The surface this antibody Fv covers is largely polar, spanning helices, a strand and loops, with a few exposed charges and a small hydrophobic patch. It belongs to a cation transporter dimerization domain-containing protein from Lactiplantibacillus.

Target, possibly a single domain: MQLINYSDPKVEKNYINTIQQIDGVNQVNAIDVQYSGSLVALSLVIAVSPRMTVAASFQLSERIEQVMRNQYGIIDTKVMFMPQT

Starting design: VH: DVQLQESGPSLVKPSQTLSLTCSVTGDSSTIFDWSWIRKFPGNRLEYMGFVTLEGNTDYNPSLKSRISITRDTSKNQYYLDLNSVTTEDTATYYCANGDLKYWGQGTLVTVSA VL: DIVLTQSPATLSVTPGNSVSLSCRASQSIGDNLHWYQQKSHESPRLLIKYATQSLSGIPSRFSGSGSGTDFTLSINSVETEDFGMYFCQQSESEPYTFGGGTKLEIK

In silico complex, binder last:
Amino acid sequence: MQLINYSDPKVEKNYINTIQQIDGVNQVNAIDVQYSGSLVALSLVIAVSPRMTVAASFQLSERIEQVMRNQYGIIDTKVMFMPQT
Amino acid sequence: DVQLQESGPSLVKPSQTLSLTCSVTGDSSTIFDWSWIRKFPGNRLEYMGFVTLEGNTDYNPSLKSRISITRDTSKNQYYLDLNSVTTEDTATYYCANGDLKYWGQGTLVTVSA
Amino acid sequence: DIVLTQSPATLSVTPGNSVSLSCRASQSIGDNLHWYQQKSHESPRLLIKYATQSLSGIPSRFSGSGSGTDFTLSINSVETEDFGMYFCQQSESEPYTFGGGTKLEIK
Repeated sequence: MQLINYSDPKVEKNYINTIQQIDGVNQVNAIDVQYSGSLVALSLVIAVSPRMTVAASFQLSERIEQVMRNQYGIIDTKVMFMPQT
Repeated sequence: DVQLQESGPSLVKPSQTLSLTCSVTGDSSTIFDWSWIRKFPGNRLEYMGFVTLEGNTDYNPSLKSRISITRDTSKNQYYLDLNSVTTEDTATYYCANGDLKYWGQGTLVTVSA
Repeated sequence: DIVLTQSPATLSVTPGNSVSLSCRASQSIGDNLHWYQQKSHESPRLLIKYATQSLSGIPSRFSGSGSGTDFTLSINSVETEDFGMYFCQQSESEPYTFGGGTKLEIK
């Protein structure tokens, strides 16, 4: 069975705007929204300060997950970090 | 919901060291570096430098050997020392987080004989 | 150091009209350009980050555009509370630098 993936550009823009308000997030460089029935999974590439430590980035990933859970009910959010260029 | 507040003397004599404290309250859990900025008379802003939670620093070359930015993470306080001041160092001094989103209220420091 | 040149130095406007403020960088800074408002006796207030990103709590009449060397802050239908100083700031390279500011005043 092939999962059907698509995203509404307005929905993606709302997620991006929400995530970019979070302290420590410089830019959302990539977002992928996957649907499995009523469940939503996010994959994110987030630009952060090159001054950020691994410990700080872990705390930021937990904050992003918490925000997306609380505001949109999304429980499966995966975050990859890259330095701001 | 983070609050920053600068404190220290408002008057410093030439050749002395200007020392300021930035006290941080509220939720700073996602803030990882702290900056000092000053505003001269005439509305010119100058970025002075930063310190990270680990104590790493980088300073504006214009301030080079005169500046020291340090921290005490147990008190959530960040410090500016500017040595050998002159009247040209008269400015309003601000602390801010690293991406300059959260600012203290600023403190005017006058350097005068 | 990267020099940011803001123009005009002073901009007089009747409330209700729209304005654009310019910031020009001495070299390309990509989208690493941020806009601040500073009213008398207040700290700078971040309005726009990374050239175009809006911020929660900032009125939607503020918007940013541009990339590279040429950046614009637009205020659609200026309100009386918008008068004050506006600064751009670059984060492309250290030290961070600020523009000289544009004073927005009532005509």

Numbering is sequential along each chain, without an antibody scheme. The heavy chain meets target D23, M52, T53, A56 and R63, the light chain runs along target Q20, Q21, V25 to Q27, Q84 and T85, and both reach target R51. All structures and binding effects here are computed rather than measured. The starting design is the first running best.

## Variant 1

Problem: What follows from heavy-chain D27R, S29E and E54L with light-chain Q53S?

Solution: Predicted affinity is far lower, and no reliable pose emerges. Heavy-chain D27 originally forms a salt bridge with target R63, so arginine may bring repulsion. Light-chain serine may also fall short of target Q20 and N26, which glutamine reaches.

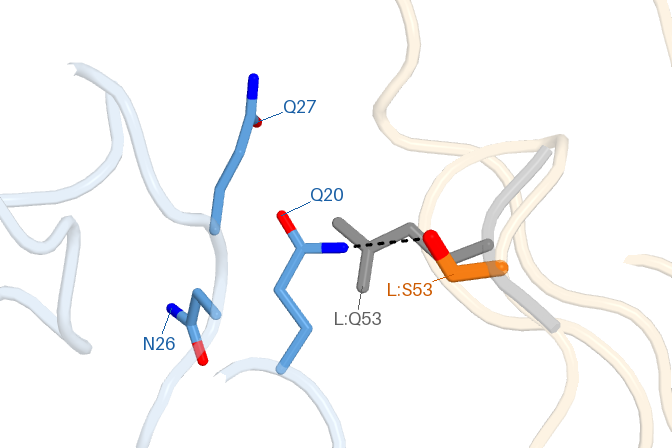
Light-chain Q53S near target Q20, N26 and Q27, with the old side chain gray, the new one orange and target residues blue. In every panel, a dashed line is a polar contact in that particular model; the text follows the consensus of the predictions, so the two can differ.

## Variant 2

Problem: How do heavy-chain G98D and light-chain D31H fare?

Solution: They are predicted to be strongly deleterious. The binder's placement is uncertain, but aspartate may crowd the space beside target R51, and histidine may forfeit the hydrogen bond to target Q27.

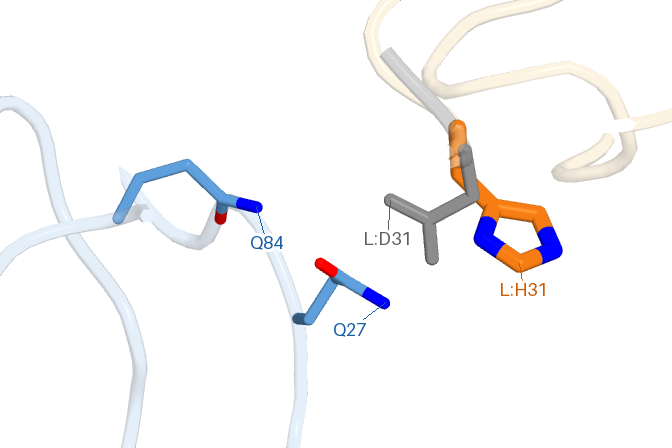
Light-chain D31H beside target Q27 and Q84.

## Variant 3

Problem: What about heavy-chain F50Y and K101Y with light-chain K49T and Y96E?

Solution: These are expected to hurt badly, leaving no trustworthy pose. Losing the lysines may matter, since heavy-chain K101 pairs with target D23 and light-chain K49 hydrogen-bonds to the backbone of target Q20 and V25. The other mutations alter neighbors of target R51.

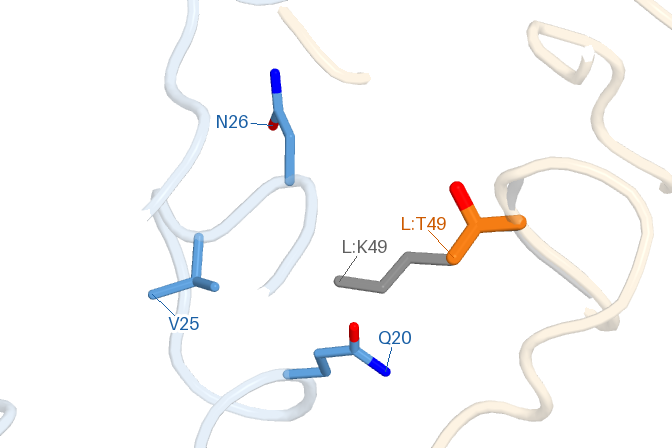
Light-chain K49T, overlaid on the earlier pose, with target Q20, V25 and N26.

## Variant 4

Problem: Do heavy-chain T30S and F50W with light-chain G30N and D31N help or hurt?

Solution: They are expected to help, and this variant becomes the running best. Heavy-chain W50 keeps a ring against target R51, now joined by heavy-chain F32 and light-chain Y96. Light-chain N31 retains the bond to target Q27, while heavy-chain S30 only grazes target D23. Aromatic rings suit arginine's flat, charged end, a plausible benefit, though no mutation is tested alone.

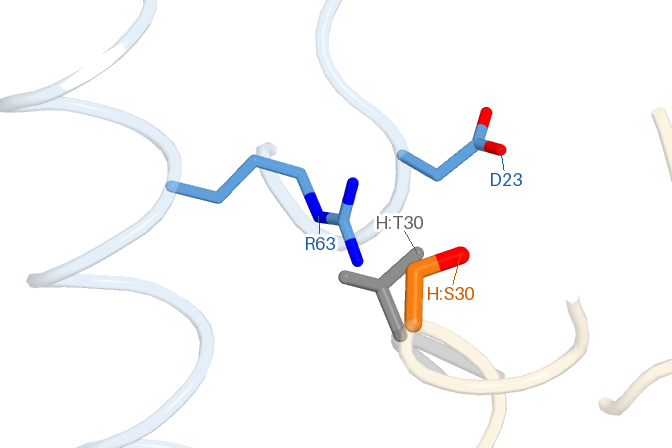
Heavy-chain T30S near target D23 and R63.

## Variant 5

Problem: What happens with heavy-chain D33H and G98E?

Solution: The pair is predicted to destabilize the complex greatly. Histidine rests against target R51 without aspartate's salt bridge, and heavy-chain Y47 and light-chain Y96 lose their hydrogen bonds to that arginine. The new glutamate merely brushes target S49, suggesting that an acid's exact placement matters.

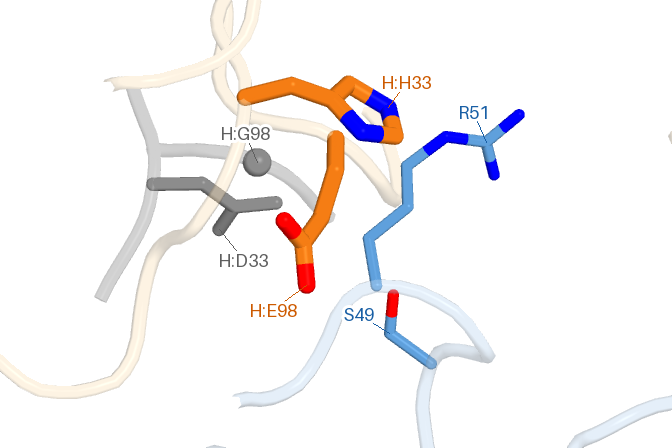
Heavy-chain D33H and G98E with target S49 and R51.

## Variant 6

Problem: Where does heavy-chain K101R with light-chain N32L, Y50F and S56N lead?

Solution: Predicted affinity is much lower. Contacts with target D23 and Q21 survive, but leucine cannot reproduce asparagine's hydrogen bonds to target Q84 and T85, and phenylalanine loses the bond to target N26. Stripping polar groups from this polar surface may be the cost.

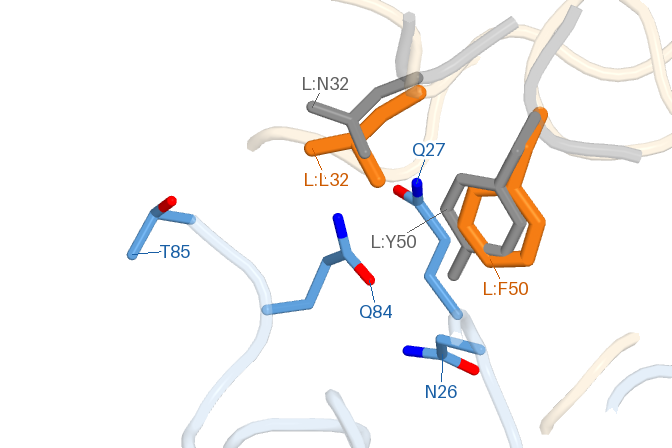
Light-chain Y50F and N32L with target N26, Q27, Q84 and T85.

## Variant 7

Problem: What do light-chain Y50Q and Q53D do in CDR-L2?

Solution: They are predicted to be deleterious. Glutamine still lies against target N26 but lacks tyrosine's broader contacts. The shorter aspartate gives up both packing against target Q20 and the hydrogen bond to target N26's backbone.

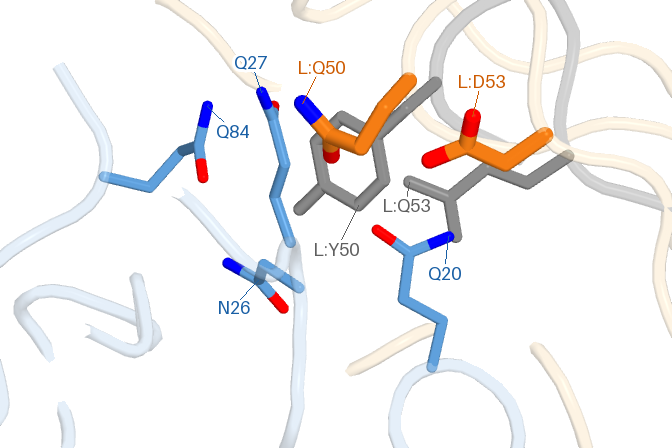
Light-chain Y50Q and Q53D with target Q20, N26, Q27 and Q84.

## Variant 8

Problem: How does the complex respond to heavy-chain D33N with light-chain Y50H, S56V and E94R?

Solution: The mutations are expected to hurt severely, and the pose is unresolved. The acids that pair with target R51 become neutral and positive, which probably turns attraction into repulsion.

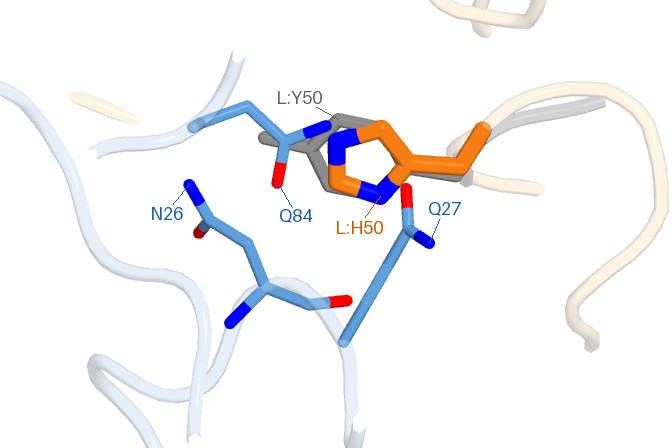
Light-chain Y50H, overlaid on the earlier pose, with target N26, Q27 and Q84.

## Variant 9

Problem: What if heavy-chain S30R and F32D accompany light-chain N31D and Y96H?

Solution: This set is predicted to be highly deleterious. Heavy-chain R30 puts positive charge beside target R63, heavy-chain D32 hardly reaches the target M52 and A56 patch, and light-chain H96 lets go of target R51. Any of these could contribute.

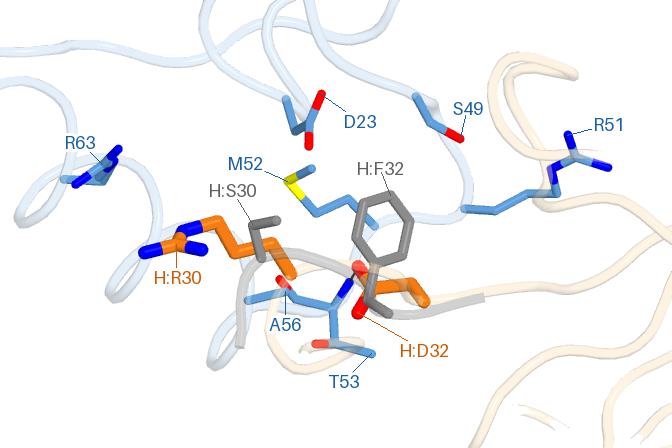
Heavy-chain F32D and S30R with target R51, M52, A56 and R63.

## Variant 10

Problem: Which way do heavy-chain S30T, F32T and E54D with light-chain N31D move the prediction?

Solution: Predicted affinity is lower. Heavy-chain T30 gains a bond to target D23's backbone, but heavy-chain D54 no longer reaches target T53. Heavy-chain T32 loses target R51 while keeping M52 and A56, perhaps explaining a milder setback than in variant 9.

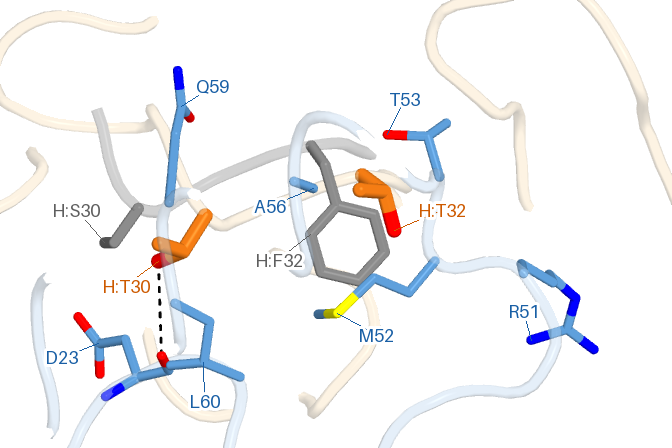
Heavy-chain F32T and S30T with target D23, R51, M52 and A56.

## Variant 11

Problem: What comes of pairing light-chain Y50Q with T52S?

Solution: The pair is predicted to stabilize the complex and is carried forward. The contacts do not explain this, as glutamine only skims target N26, Q27 and Q84, and serine has no lasting contact. Since variant 7 shares light-chain Y50Q, light-chain Q53D looks like the liability there.

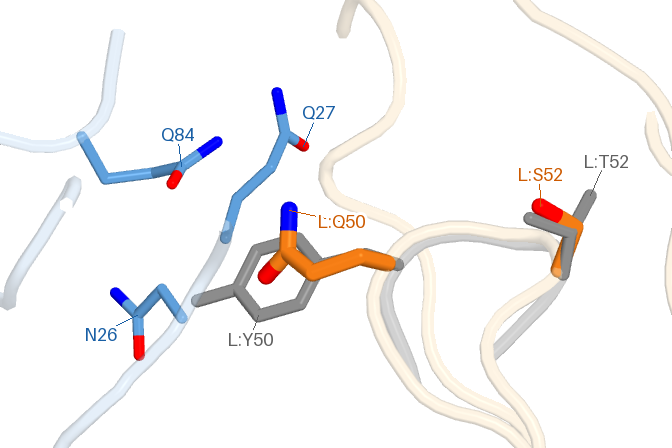
Light-chain Y50Q and T52S with target N26, Q27 and Q84.

## Variant 12

Problem: What is the effect of heavy-chain F32Y and light-chain E94F?

Solution: They are predicted to destabilize the complex sharply. Heavy-chain Y32 keeps target M52 and A56 but leaves R51, and light-chain F94 cannot form glutamate's salt bridge. Heavy-chain Y47 and light-chain Y96 also lose contacts with that arginine, suggesting its partners depend on one another.

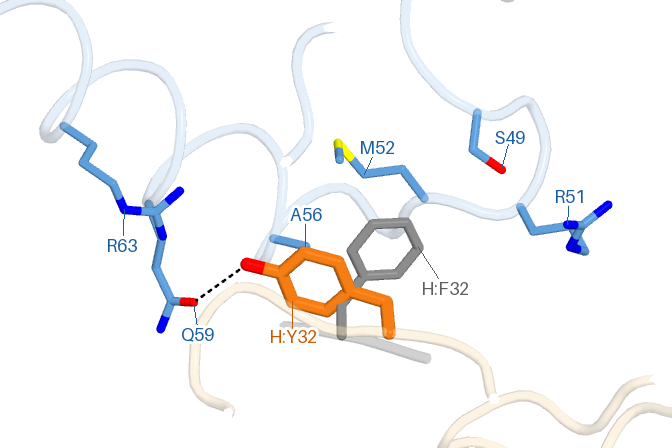
Heavy-chain F32Y near target R51, M52 and A56.

## Variant 13

Problem: How do the adjacent heavy-chain mutations F32D and D33Y perform?

Solution: Predicted affinity is far lower, with no dependable pose. CDR-H1 still carries a ring and an acid, but in reverse order, probably mismatching both the hydrophobic patch and target R51.

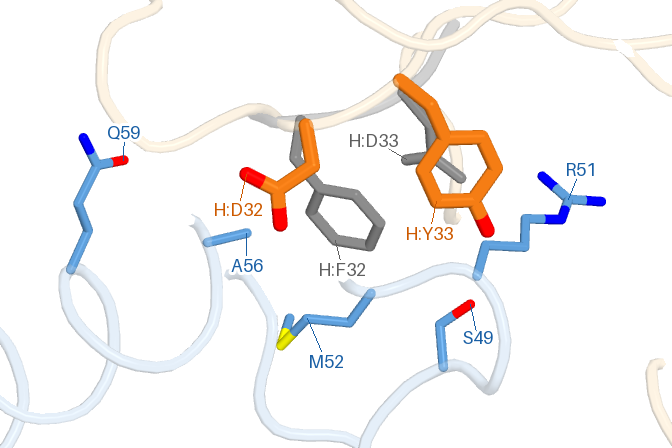
Heavy-chain F32D and D33Y, overlaid on the earlier pose, with target R51, M52 and A56.

## Variant 14

Problem: What should we expect from heavy-chain S30Q and light-chain N32Y?

Solution: They are expected to hurt. Heavy-chain Q30 stays against target R63, while light-chain Y32 trades hydrogen bonds to target Q84 and T85 for packing against Q84. As with leucine in variant 6, bulk seems a poor substitute for asparagine's amide.

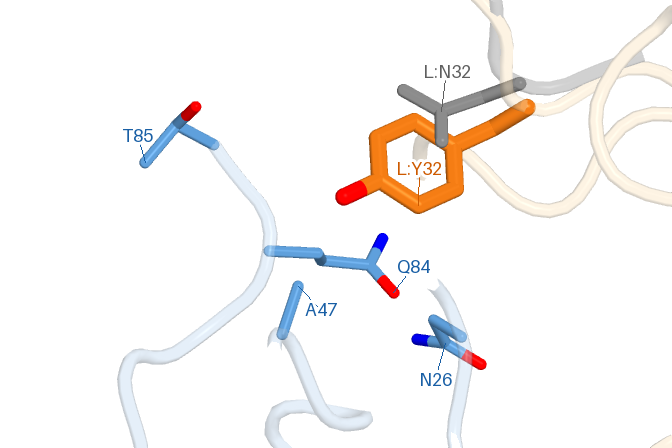
Light-chain N32Y with target N26, Q84 and T85.

## Variant 15

Problem: What changes with heavy-chain S35L and light-chain N31S?

Solution: The combination is predicted to be strongly deleterious. Serine loses asparagine's hydrogen bonds to target Q27 and Q84. Leucine scarcely meets target R51 but may displace neighbors, since heavy-chain Y47 and E54 lose contacts with target R51 and T53, respectively.

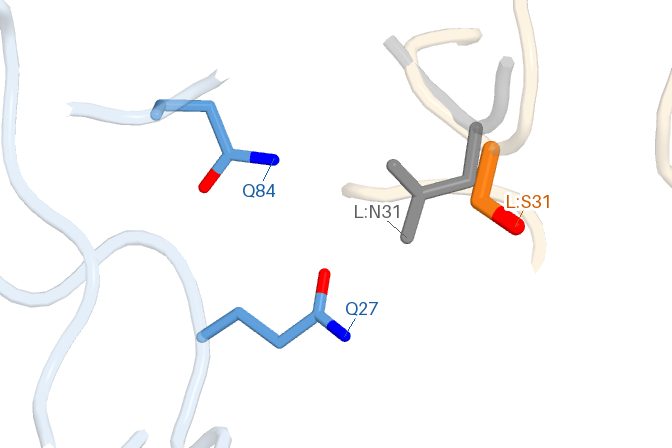
Light-chain N31S beside target Q27 and Q84.

## Variant 16

Problem: What results from heavy-chain L53G and light-chain E92G?

Solution: Predicted affinity is higher, making this the running best. Neither glycine holds the target, and of the old side chains only glutamate brushes it, at T85. Light-chain N30 gains a hydrogen bond to target T85's backbone, so the loops may settle differently, though the contacts offer little further explanation.

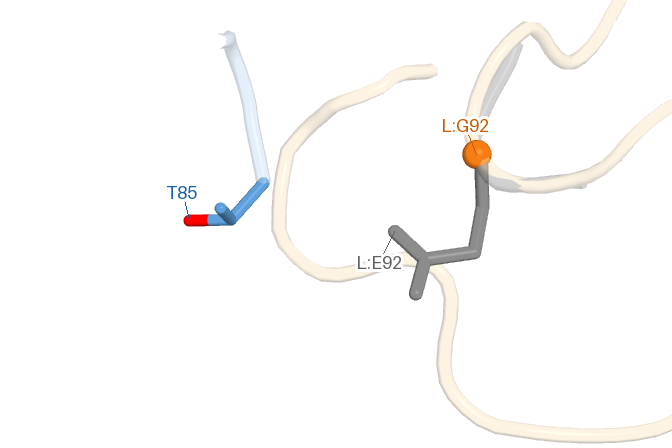
Light-chain E92G near target T85.

## Variant 17

Problem: How do heavy-chain S35G and light-chain N30Y compare with the running best?

Solution: They are predicted to destabilize the complex. Tyrosine loses the bond to target T85's backbone, and glycine removes a faint contact with target R51. The lost bond is a plausible cause, but is not isolated.

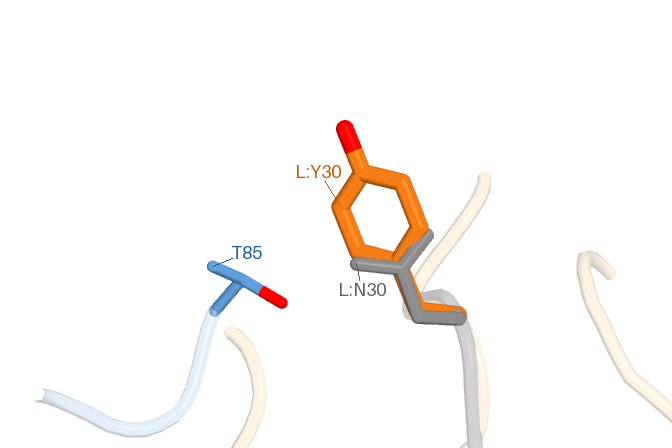
Light-chain N30Y near target T85.

## Variant 18

Problem: What about heavy-chain D33E and S35G with light-chain N31S and S56M?

Solution: Predicted affinity is lower. Glutamate preserves the salt bridge to target R51, and methionine keeps the backbone-mediated bond to target Q21. However, heavy-chain F32 and Y47 lose target R51, and light-chain S31 again misses target Q27 and Q84. Conserving charge apparently cannot offset these losses.

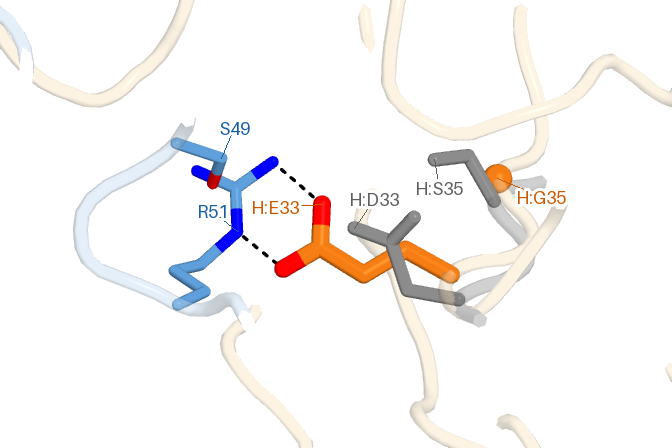
Heavy-chain D33E and S35G with target S49 and R51.

## The resulting design

Variant 16 is the overall best, with predicted affinity far higher than at the start. It carries heavy-chain T30S, F50W and L53G with light-chain G30N, D31N, Y50Q, T52S and E92G.

Final design: VH: DVQLQESGPSLVKPSQTLSLTCSVTGDSSSIFDWSWIRKFPGNRLEYMGWVTGEGNTDYNPSLKSRISITRDTSKNQYYLDLNSVTTEDTATYYCANGDLKYWGQGTLVTVSA VL: DIVLTQSPATLSVTPGNSVSLSCRASQSINNNLHWYQQKSHESPRLLIKQASQSLSGIPSRFSGSGSGTDFTLSINSVETEDFGMYFCQQSGSEPYTFGGGTKLEIK

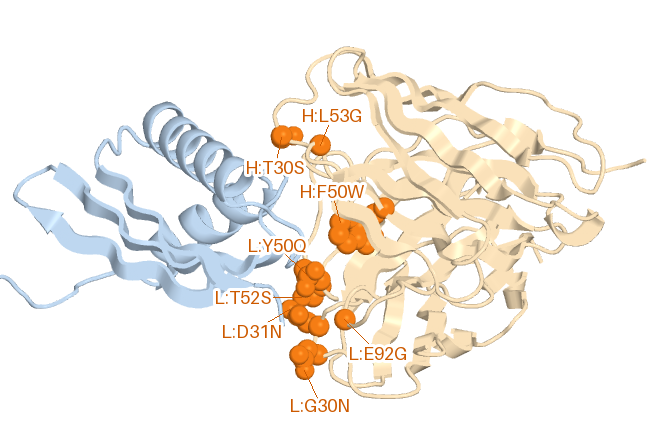
The whole final complex, with the target pale blue, the binder pale orange and mutated side chains as orange spheres.

The predictions favor surrounding target R51 with acids at heavy-chain 33 and light-chain 94, and aromatics at heavy-chain 32, 47 and 50 and light-chain 96. Heavy-chain F32 also covers target M52 and A56, heavy-chain E54 reaches target T53, and heavy-chain K101 and Y102 hold target D23.

Across the polar surface, they favor hydrogen-bonding side chains: asparagines at light-chain 30 to 32 for target Q27, Q84 and T85, and light-chain K49 and Q53 for the exposed target backbone. Glycine is accepted at the peripheral heavy-chain 53 and light-chain 92.

Because the mutations come in groups, each preference is an inference. Taken together, the predictions argue against removing the acids at target R51, placing positive charge near target R63, shrinking heavy-chain F32, or swapping those light-chain asparagines for shorter or bulky hydrophobic side chains.